Designing an Antibody Against a Rhodococcus LGFP Repeat Protein

How does an antibody grip a patch that is greasy along its strands but polar at its edges? Our site, on an LGFP repeat-containing protein from Rhodococcus, sets leucine, valine and phenylalanine beside loops rich in threonine, proline and glycine. Covering nonpolar surface is generally favorable, but polar groups that lose their water need new partners.

The target sequence is: MSVEGAVNSSETYAGLEVFECQFERFALEHPWIGRRTGDLMLAPRGGGLLEFQHATVFALPDGGAHEVHGEILAWYLAHGGPSGTLGYPLSNEKRTPTGHGRYNSFEGGTVGWLPGVGAFLMG

The starting antibody Fv is: VH: QVQLVQSGAEVKKPGASVKVSCKAFGYTFTSYYMHWVRQAPGQGLEWVGWIYPYSGDTNYAQKFQGRVTMTRDTSISTAYMELSRLRSDDTAVYYCARFAAGPDSNGIWGQGTMVTVSS VL: DIQMTQSPSSVSASVGDRVTIACRASESVENFLNWYQQRPGKAPQLLIYAADNLESGVPSRFSGSGSGTDFTLTINSLQPEDFATYYCQQLFSTSHTFGGGTKLEIK

Here is the predicted structure of the unmutated complex.
């Protein structure tokens, strides 16, 4: 049963609740990321993020949840995160075909990682 | 301005050790790997190793394993390379450097530190 | 460690010439290959990153090509300031080895 003032509160609370369930499900599917360590945060374009011990998980309302961690996460956040030119992640972290590096795909490009280089914009 | 500034020239006898410093300016020191590269007179560039200042993790070229130690002091944004049991063929200019791999980063080299090992 | 072999070790050329320098890796480095220019008494300066991307401020007469194990630096229409030593470097593995260098001398 909704009331007009509760509708605004319920929409904000319900939006947080939807992301909370999505991100907790992501954590169950990826147990290596550990326990949550922060509050759920709303982000541009109606998206959200949640910090865990070993990763941060991001999602748009109609997009899948994707983790970013380590040096790629640090680079991403230093370059504006979801508010920056890259937008939201489109993939979890992947290995390069040879296994020597890592990368995440984002709406605005790809961030790679190599030992001895660190994170960098690939394209 | 982003730059790397190294300590001054050193003259050492065989068997001694040398410690070269590299101070970083104008960027977040802990976010980028720091490399050491040497060049003997008239010779090519030789990679010595890297340190990741955030963690202190290192990786050394096989040739230098057991003789080189790379450290850092994050409070003063300074990396160090110490080479022990010096030989005459360790005479070289030693550079610190940050390498570029994409359009978002610049390769930056220190000015070099001449280390001369002579009896 | 991945071995990087440059050829030739030296080349003589005239202003206006086109010069090609080769770099070969002992195993694939994908496109993680940098080219440097070093003038006497100076630190190396980055020319090319990721095999074929010009560093900011580098003249368009420089170009890089290749992937995997075989790479080429090309200098079109040499200028007097281009006489220097050139090095390739792989950044693919955990040890970031350099090629032996190519000294470009005035004919």
């Amino acid at each position: 049963m909704s009331v007009e003032g509760a509708v605004n509160s319920s929409e904000t609370y319900a939006g947080l609740e939807v992301f909370e369930c999505q991100f907790e499900r992501f954590a169950l599917e990826h147990p290596w990321i550990g326990r949550r360590t922060g509050d759920l945060m709303l982000a541009p374009r109606g998206g959200g993020l949640l910090e865990f011990q070993h990763a941060t998980v991001f999602a748009l309302p109609d997009g899948g949840a994707h983790e970013v961690h380590g040096e790629i996460l640090a680079w991403y956040l230093a370059h504006g995160g979801p508010s920056g030119t890259l937008g939201y992640p489109l993939s979890n972290e992947k290995r390069t075909p040879t296994g020597h590096g890592r990368y995440n795909s984002f709406e605005g490009g790809t961030v790679g990682w190599l030992p001895g280089v660190g994170a960098f914009l690939m394209g | 301005q982003v730059q790397l500034v190294q300590s001054g020239a050193e003259v050492k006898k065989p068997g001694a050790s040398v410690k070269v410093s590299c101070k970083a300016f104008g960027y977040t020191f802990t976010s980028y790997y720091m490399h050491w590269v040497r060049q003997a007179p008239g010779q090519g560039l030789e990679w010595v190793g890297w340190i990741y200042p955030y963690s202190g993790d290192t990786n050394y070229a096989q040739k230098f394993q057991g003789r080189v130690t790379m450290t850092r002091d994050t409070s003063i944004s300074t990396a160090y390379m110490e080479l022990s049991r010096l030989r005459s063929d360790d005479t070289a200019v030693y550079y610190c450097a940050r390498f570029a791999a994409g359009p978002d980063s610049n390769g930056i080299w220190g000015q070099g530190t001449m280390v001369t090992v002579s009896s | 460690d991945i071995q990087m072999t440059q050829s030739p070790s030296s080349v003589s050329a005239s202003v206006g010439d086109r010069v090609t320098i080769a770099c070969r890796a002992s195993e694939s480095v994908e496109n993680f290959l940098n080219w440097y220019q070093q003038r006497p008494g100076k630190a190396p300066q980055l020319l090319i990153y990721a095999a074929d991307n010009l560093e900011s401020g580098v003249p368009s007469r420089f170009s890089g090509s290749g992937s995997g194990t075989d790479f080429t630096l090309t200098i079109n229409s040499l200028q007097p300031e281009d006489f220097a030593t050139y090095y390739c470097q792989q950044l693919f593995s955990t040890s970031h080895t350099f090629g032996g260098g190519t000294k470009l001398e005035i004919k």

Every structure here is a prediction, and every change in binding is computed from those structures rather than measured. H: and L: mark the antibody's heavy and light chains, target residues have no prefix, and numbering is sequential along each chain. Each candidate is made from the best design so far, which we call the reference.

Does H:Y33S weaken the interaction? Yes, it is predicted to. The tyrosine in CDR-H1 hydrogen-bonds to E71 and lies against G116, V117 and G118. Serine keeps a hydroxyl but probably lacks the reach and surface for both jobs. This candidate cannot be placed reliably on the target, and the tyrosine stays.

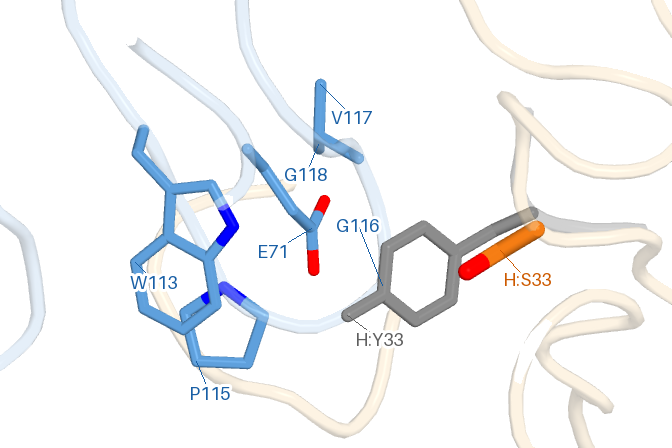
H:Y33S is overlaid on the reference pose near E71 and G116 to G118, with the old side chain gray, the new one orange and target residues blue. Here and below, any dashes link polar atoms that lie close in one sampled model; some don't hold up in repeat predictions, and the text doesn't count them.

What is your view: does H:A101L make the antibody stick better? Yes, predicted binding improves. Alanine in CDR-H3 touches only F120, whereas leucine reaches V117 too, and L:F32 gains contact with M122. The larger side chain plausibly covers more of the hydrophobic strand. This becomes the reference.

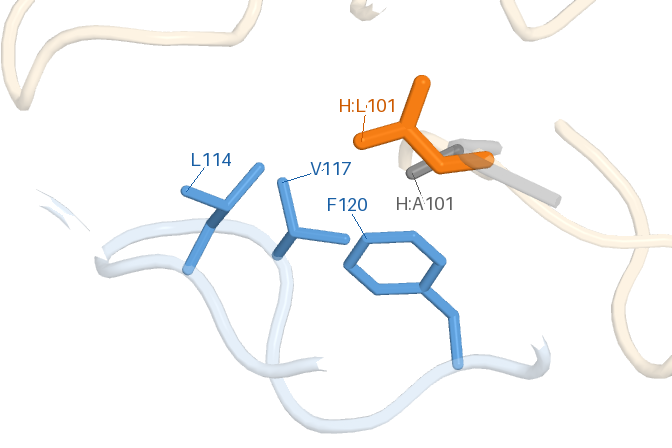
H:A101L is shown with target L114, V117 and F120.

Is H:W50L/H:Y52R/L:T94F predicted to bind more strongly? No, it appears to bind more weakly. In the reference, H:W50 rests on P115 and G116, H:Y52 on E71, and L:T94 on P115. The candidate has no dependable pose, so we cannot say which mutation does the damage.

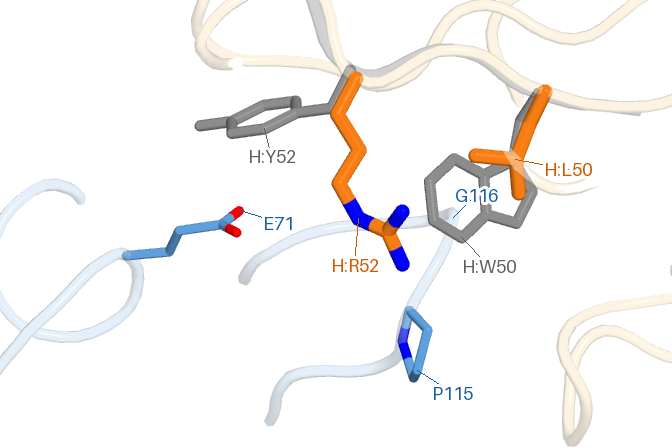
H:W50L/H:Y52R is overlaid on the reference pose beside target E71, P115 and G116.

True or false: H:Y52N/L:F92L/L:T94D would outperform the reference. True, by a large predicted margin, and all three mutations carry forward. In CDR-H2, H:N52 only grazes E71, while in CDR-L3, L:L92 keeps T98 and H100 and L:D94 keeps P115. Those contacts hardly explain the gain. Elsewhere, L:E30 gains a hydrogen bond to T96, H:D104 adds packing against F120, and H:W50 loses P115. The interface may settle differently, but no single mutation can take the credit.

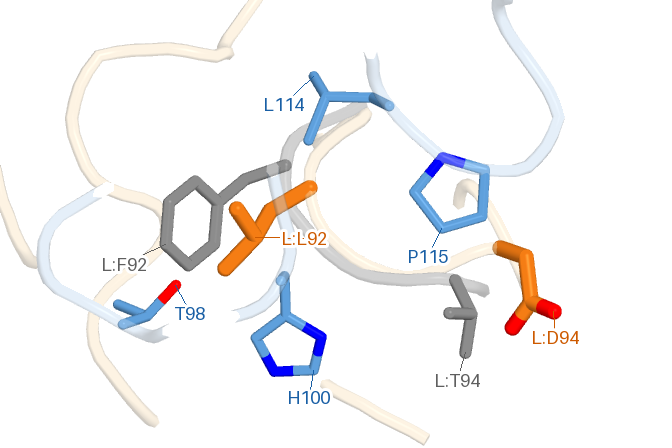
L:F92L/L:T94D is shown with target T98, H100, L114 and P115.

Does H:Y33L/L:E30N/L:D94Y undermine what the reference does well? Yes, predicted binding falls sharply, and no convincing pose emerges. The mutations replace the tyrosine bonded to E71, the glutamate bonded to T96 and T98, and the aspartate against P115. Lost hydrogen bonds are a reasonable suspect, though the effects cannot be separated.

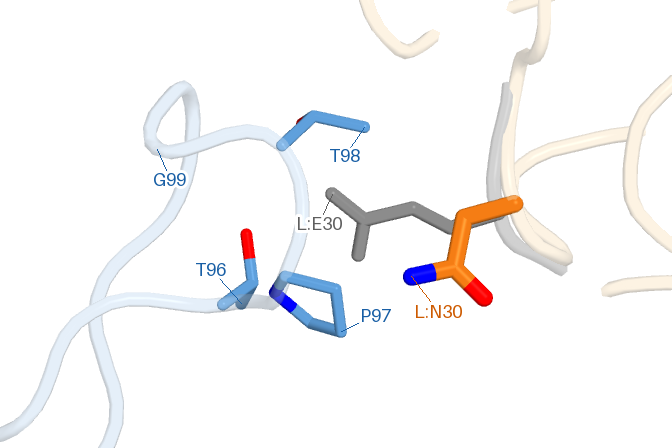
L:E30N is overlaid on the reference pose beside target T96 to G99.

Does L:E30R alone weaken the interaction? Yes, severely, in the prediction. This CDR-L1 glutamate hydrogen-bonds to T96, T98 and the T98 backbone. Arginine reverses the charge and donates hydrogen bonds where glutamate accepts them, which probably mismatches this loop. Its own contacts remain uncertain.

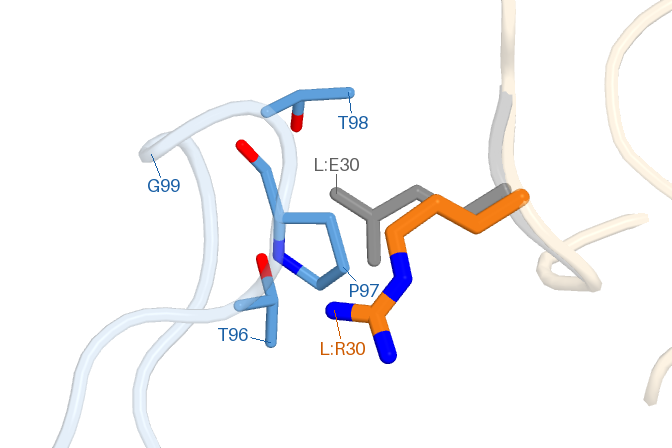
L:E30R is overlaid on the reference pose beside target T96 to G99.

Would you expect H:G102N to make the antibody stick better? It does not: computed binding is far worse. The CDR-H3 glycine only brushes F120 and L121. Asparagine packs against F120, but H:P103 loses L121, and H:D104 leaves W75 and hydrogen-bonds to target H79. Glycine may permit a loop shape that positions its neighbors.

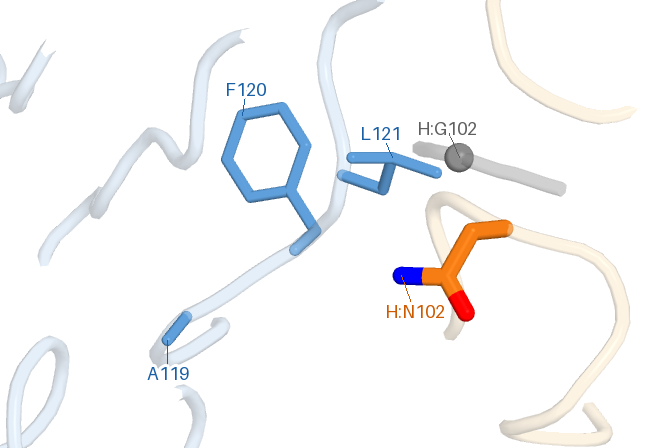
H:G102N is shown with target A119, F120 and L121.

Is L:L91R predicted to bind more strongly? No, it appears far weaker. Both side chains contact V117 from CDR-L3, and there is even new packing elsewhere, on L114 and P115. Yet H:P103 again loses L121, and H:D104 loses W75. A long, charged residue beside valine may disturb the neighboring heavy-chain loop.

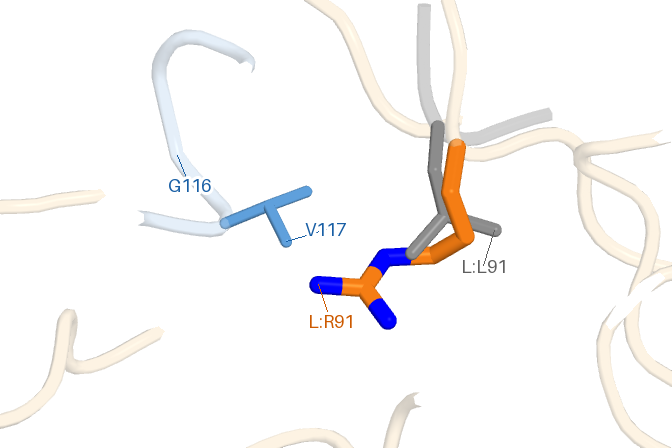
L:L91R is shown with target G116 and V117.

True or false: L:S28N would beat the reference. True, it is predicted to bind better and becomes the new reference. Serine in CDR-L1 scarcely reaches T98, whereas asparagine rests against it. The extra length seems to add contact while keeping polar chemistry beside a polar loop.

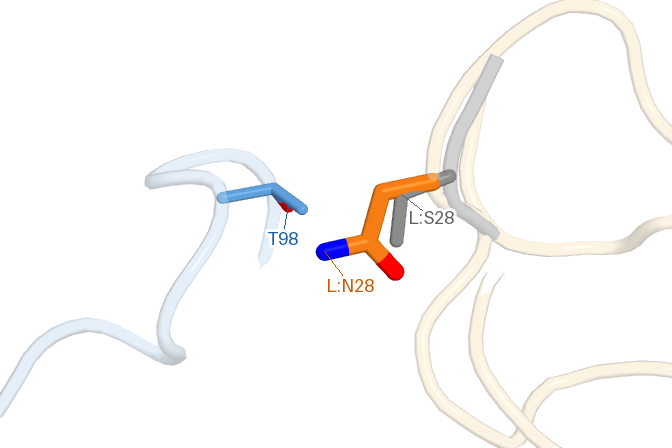
L:S28N is shown with target T98.

Does H:D104R undermine the reference? Yes, modelled binding is worse. This CDR-H3 aspartate hydrogen-bonds to W75 and the L121 backbone, and packs against both residues and F120. Arginine holds no steady contact, and H:Y33 loses its packing on E71. The tryptophan and backbone NH groups probably need an acceptor, which arginine's side chain cannot supply.

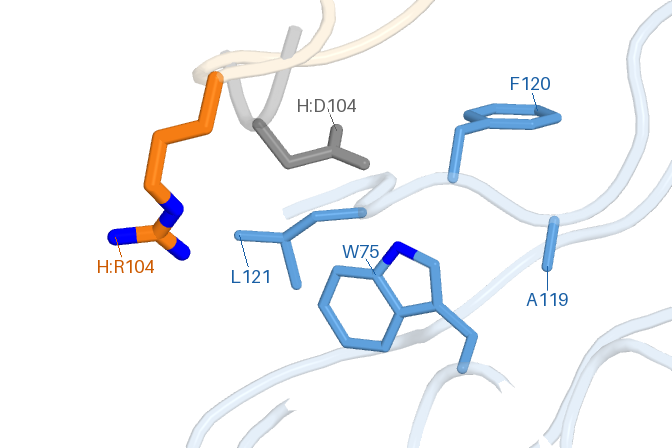
H:D104R is shown with target W75, A119, F120 and L121.

Does L:N28R/L:F32V/L:D94F weaken the interaction? Yes, the predicted loss is large, and the pose is unresolved. In the reference, L:N28 meets T98, L:F32 spans L114, F120 and M122, and L:D94 now only skims P115. Shrinking the phenylalanine looks costly, but this candidate does not isolate it.

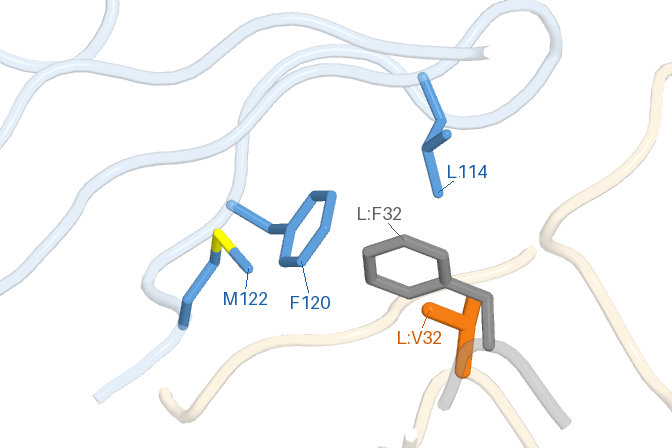
L:F32V is shown with target L114, F120 and M122.

What do you think: does H:L101M/L:L91Y/L:H96Q improve the grip? No, predicted binding is much worse. Methionine retains V117 and F120, and tyrosine adds L114 to V117. However, glutamine loses the histidine's hydrogen bond to the P115 backbone and merely grazes G116, while H:D104 loses W75 and F120. The added packing apparently fails to repay these losses, whichever mutation is responsible.

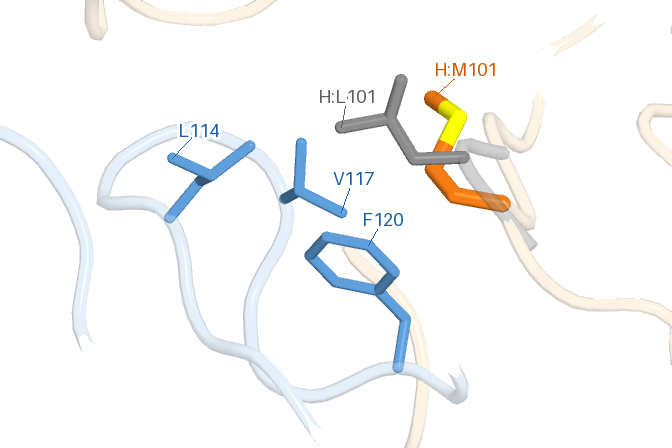
H:L101M is shown with target L114, V117 and F120.

Is L:E30T predicted to bind more strongly? No, it appears much weaker. The glutamate's hydrogen bonds and its contact with P97 disappear, leaving a faint touch on T98. L:N28, H:Y33 and H:D104 also lose packing. Threonine is polar but short and neutral, so this result and the arginine together suggest that the loop favors a carboxylate with reach.

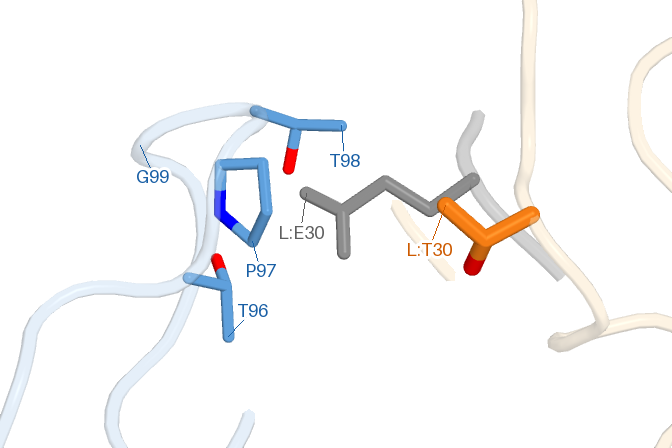
L:E30T is shown with target T96 to G99.

True or false: L:F32L would outperform the reference. False, it is predicted to fall far short. The CDR-L1 phenylalanine bridges L114, F120 and M122, whereas the leucine candidate finds no trustworthy pose. Since the valine-containing candidate also fares badly, we can infer that the broad ring matters beyond simple hydrophobicity.

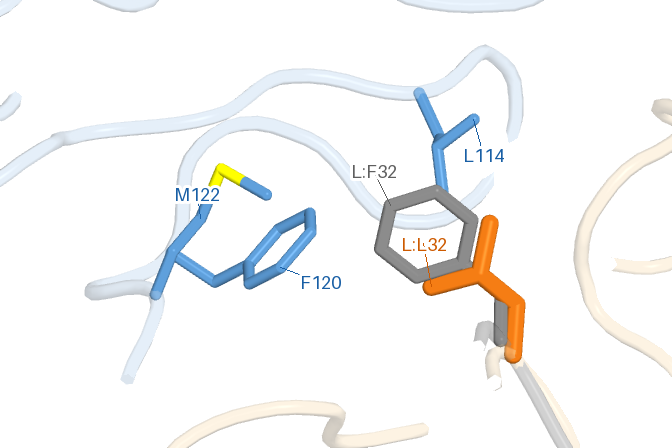
L:F32L is shown with target L114, F120 and M122.

The best design overall carries H:Y52N/H:A101L/L:S28N/L:F92L/L:T94D. It has a confidently modelled interface and is predicted to bind far better than the start.

Its sequence is: VH: QVQLVQSGAEVKKPGASVKVSCKAFGYTFTSYYMHWVRQAPGQGLEWVGWINPYSGDTNYAQKFQGRVTMTRDTSISTAYMELSRLRSDDTAVYYCARFALGPDSNGIWGQGTMVTVSS VL: DIQMTQSPSSVSASVGDRVTIACRASENVENFLNWYQQRPGKAPQLLIYAADNLESGVPSRFSGSGSGTDFTLTINSLQPEDFATYYCQQLLSDSHTFGGGTKLEIK

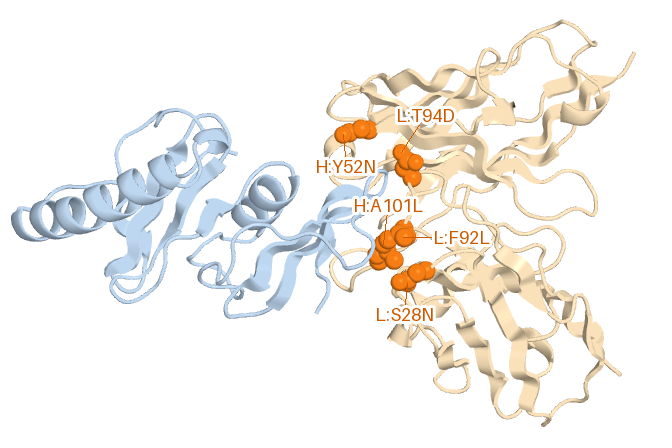
The final complex is shown with the target pale blue, the antibody pale orange and the mutated side chains as orange spheres.

So what does this target want? Over its hydrophobic strands, the predictions favor an aromatic ring at L:F32 and leucines at H:L101 and L:L91. At the edges they favor carboxylates, L:E30 for T96 and T98 and H:D104 for W75 and the L121 backbone, with polar L:N28 adding contact. H:Y33 supplies both a ring and a hydrogen bond to E71, while H:H35 and L:H96 bond to the backbone of G116 and P115.

The predictions argue against shrinking the rings at H:Y33 and L:F32, replacing either carboxylate, putting arginine beside V117, or enlarging H:G102 to asparagine. They also warn against extra packing that comes at the cost of the hydrogen bond between H:D104 and W75.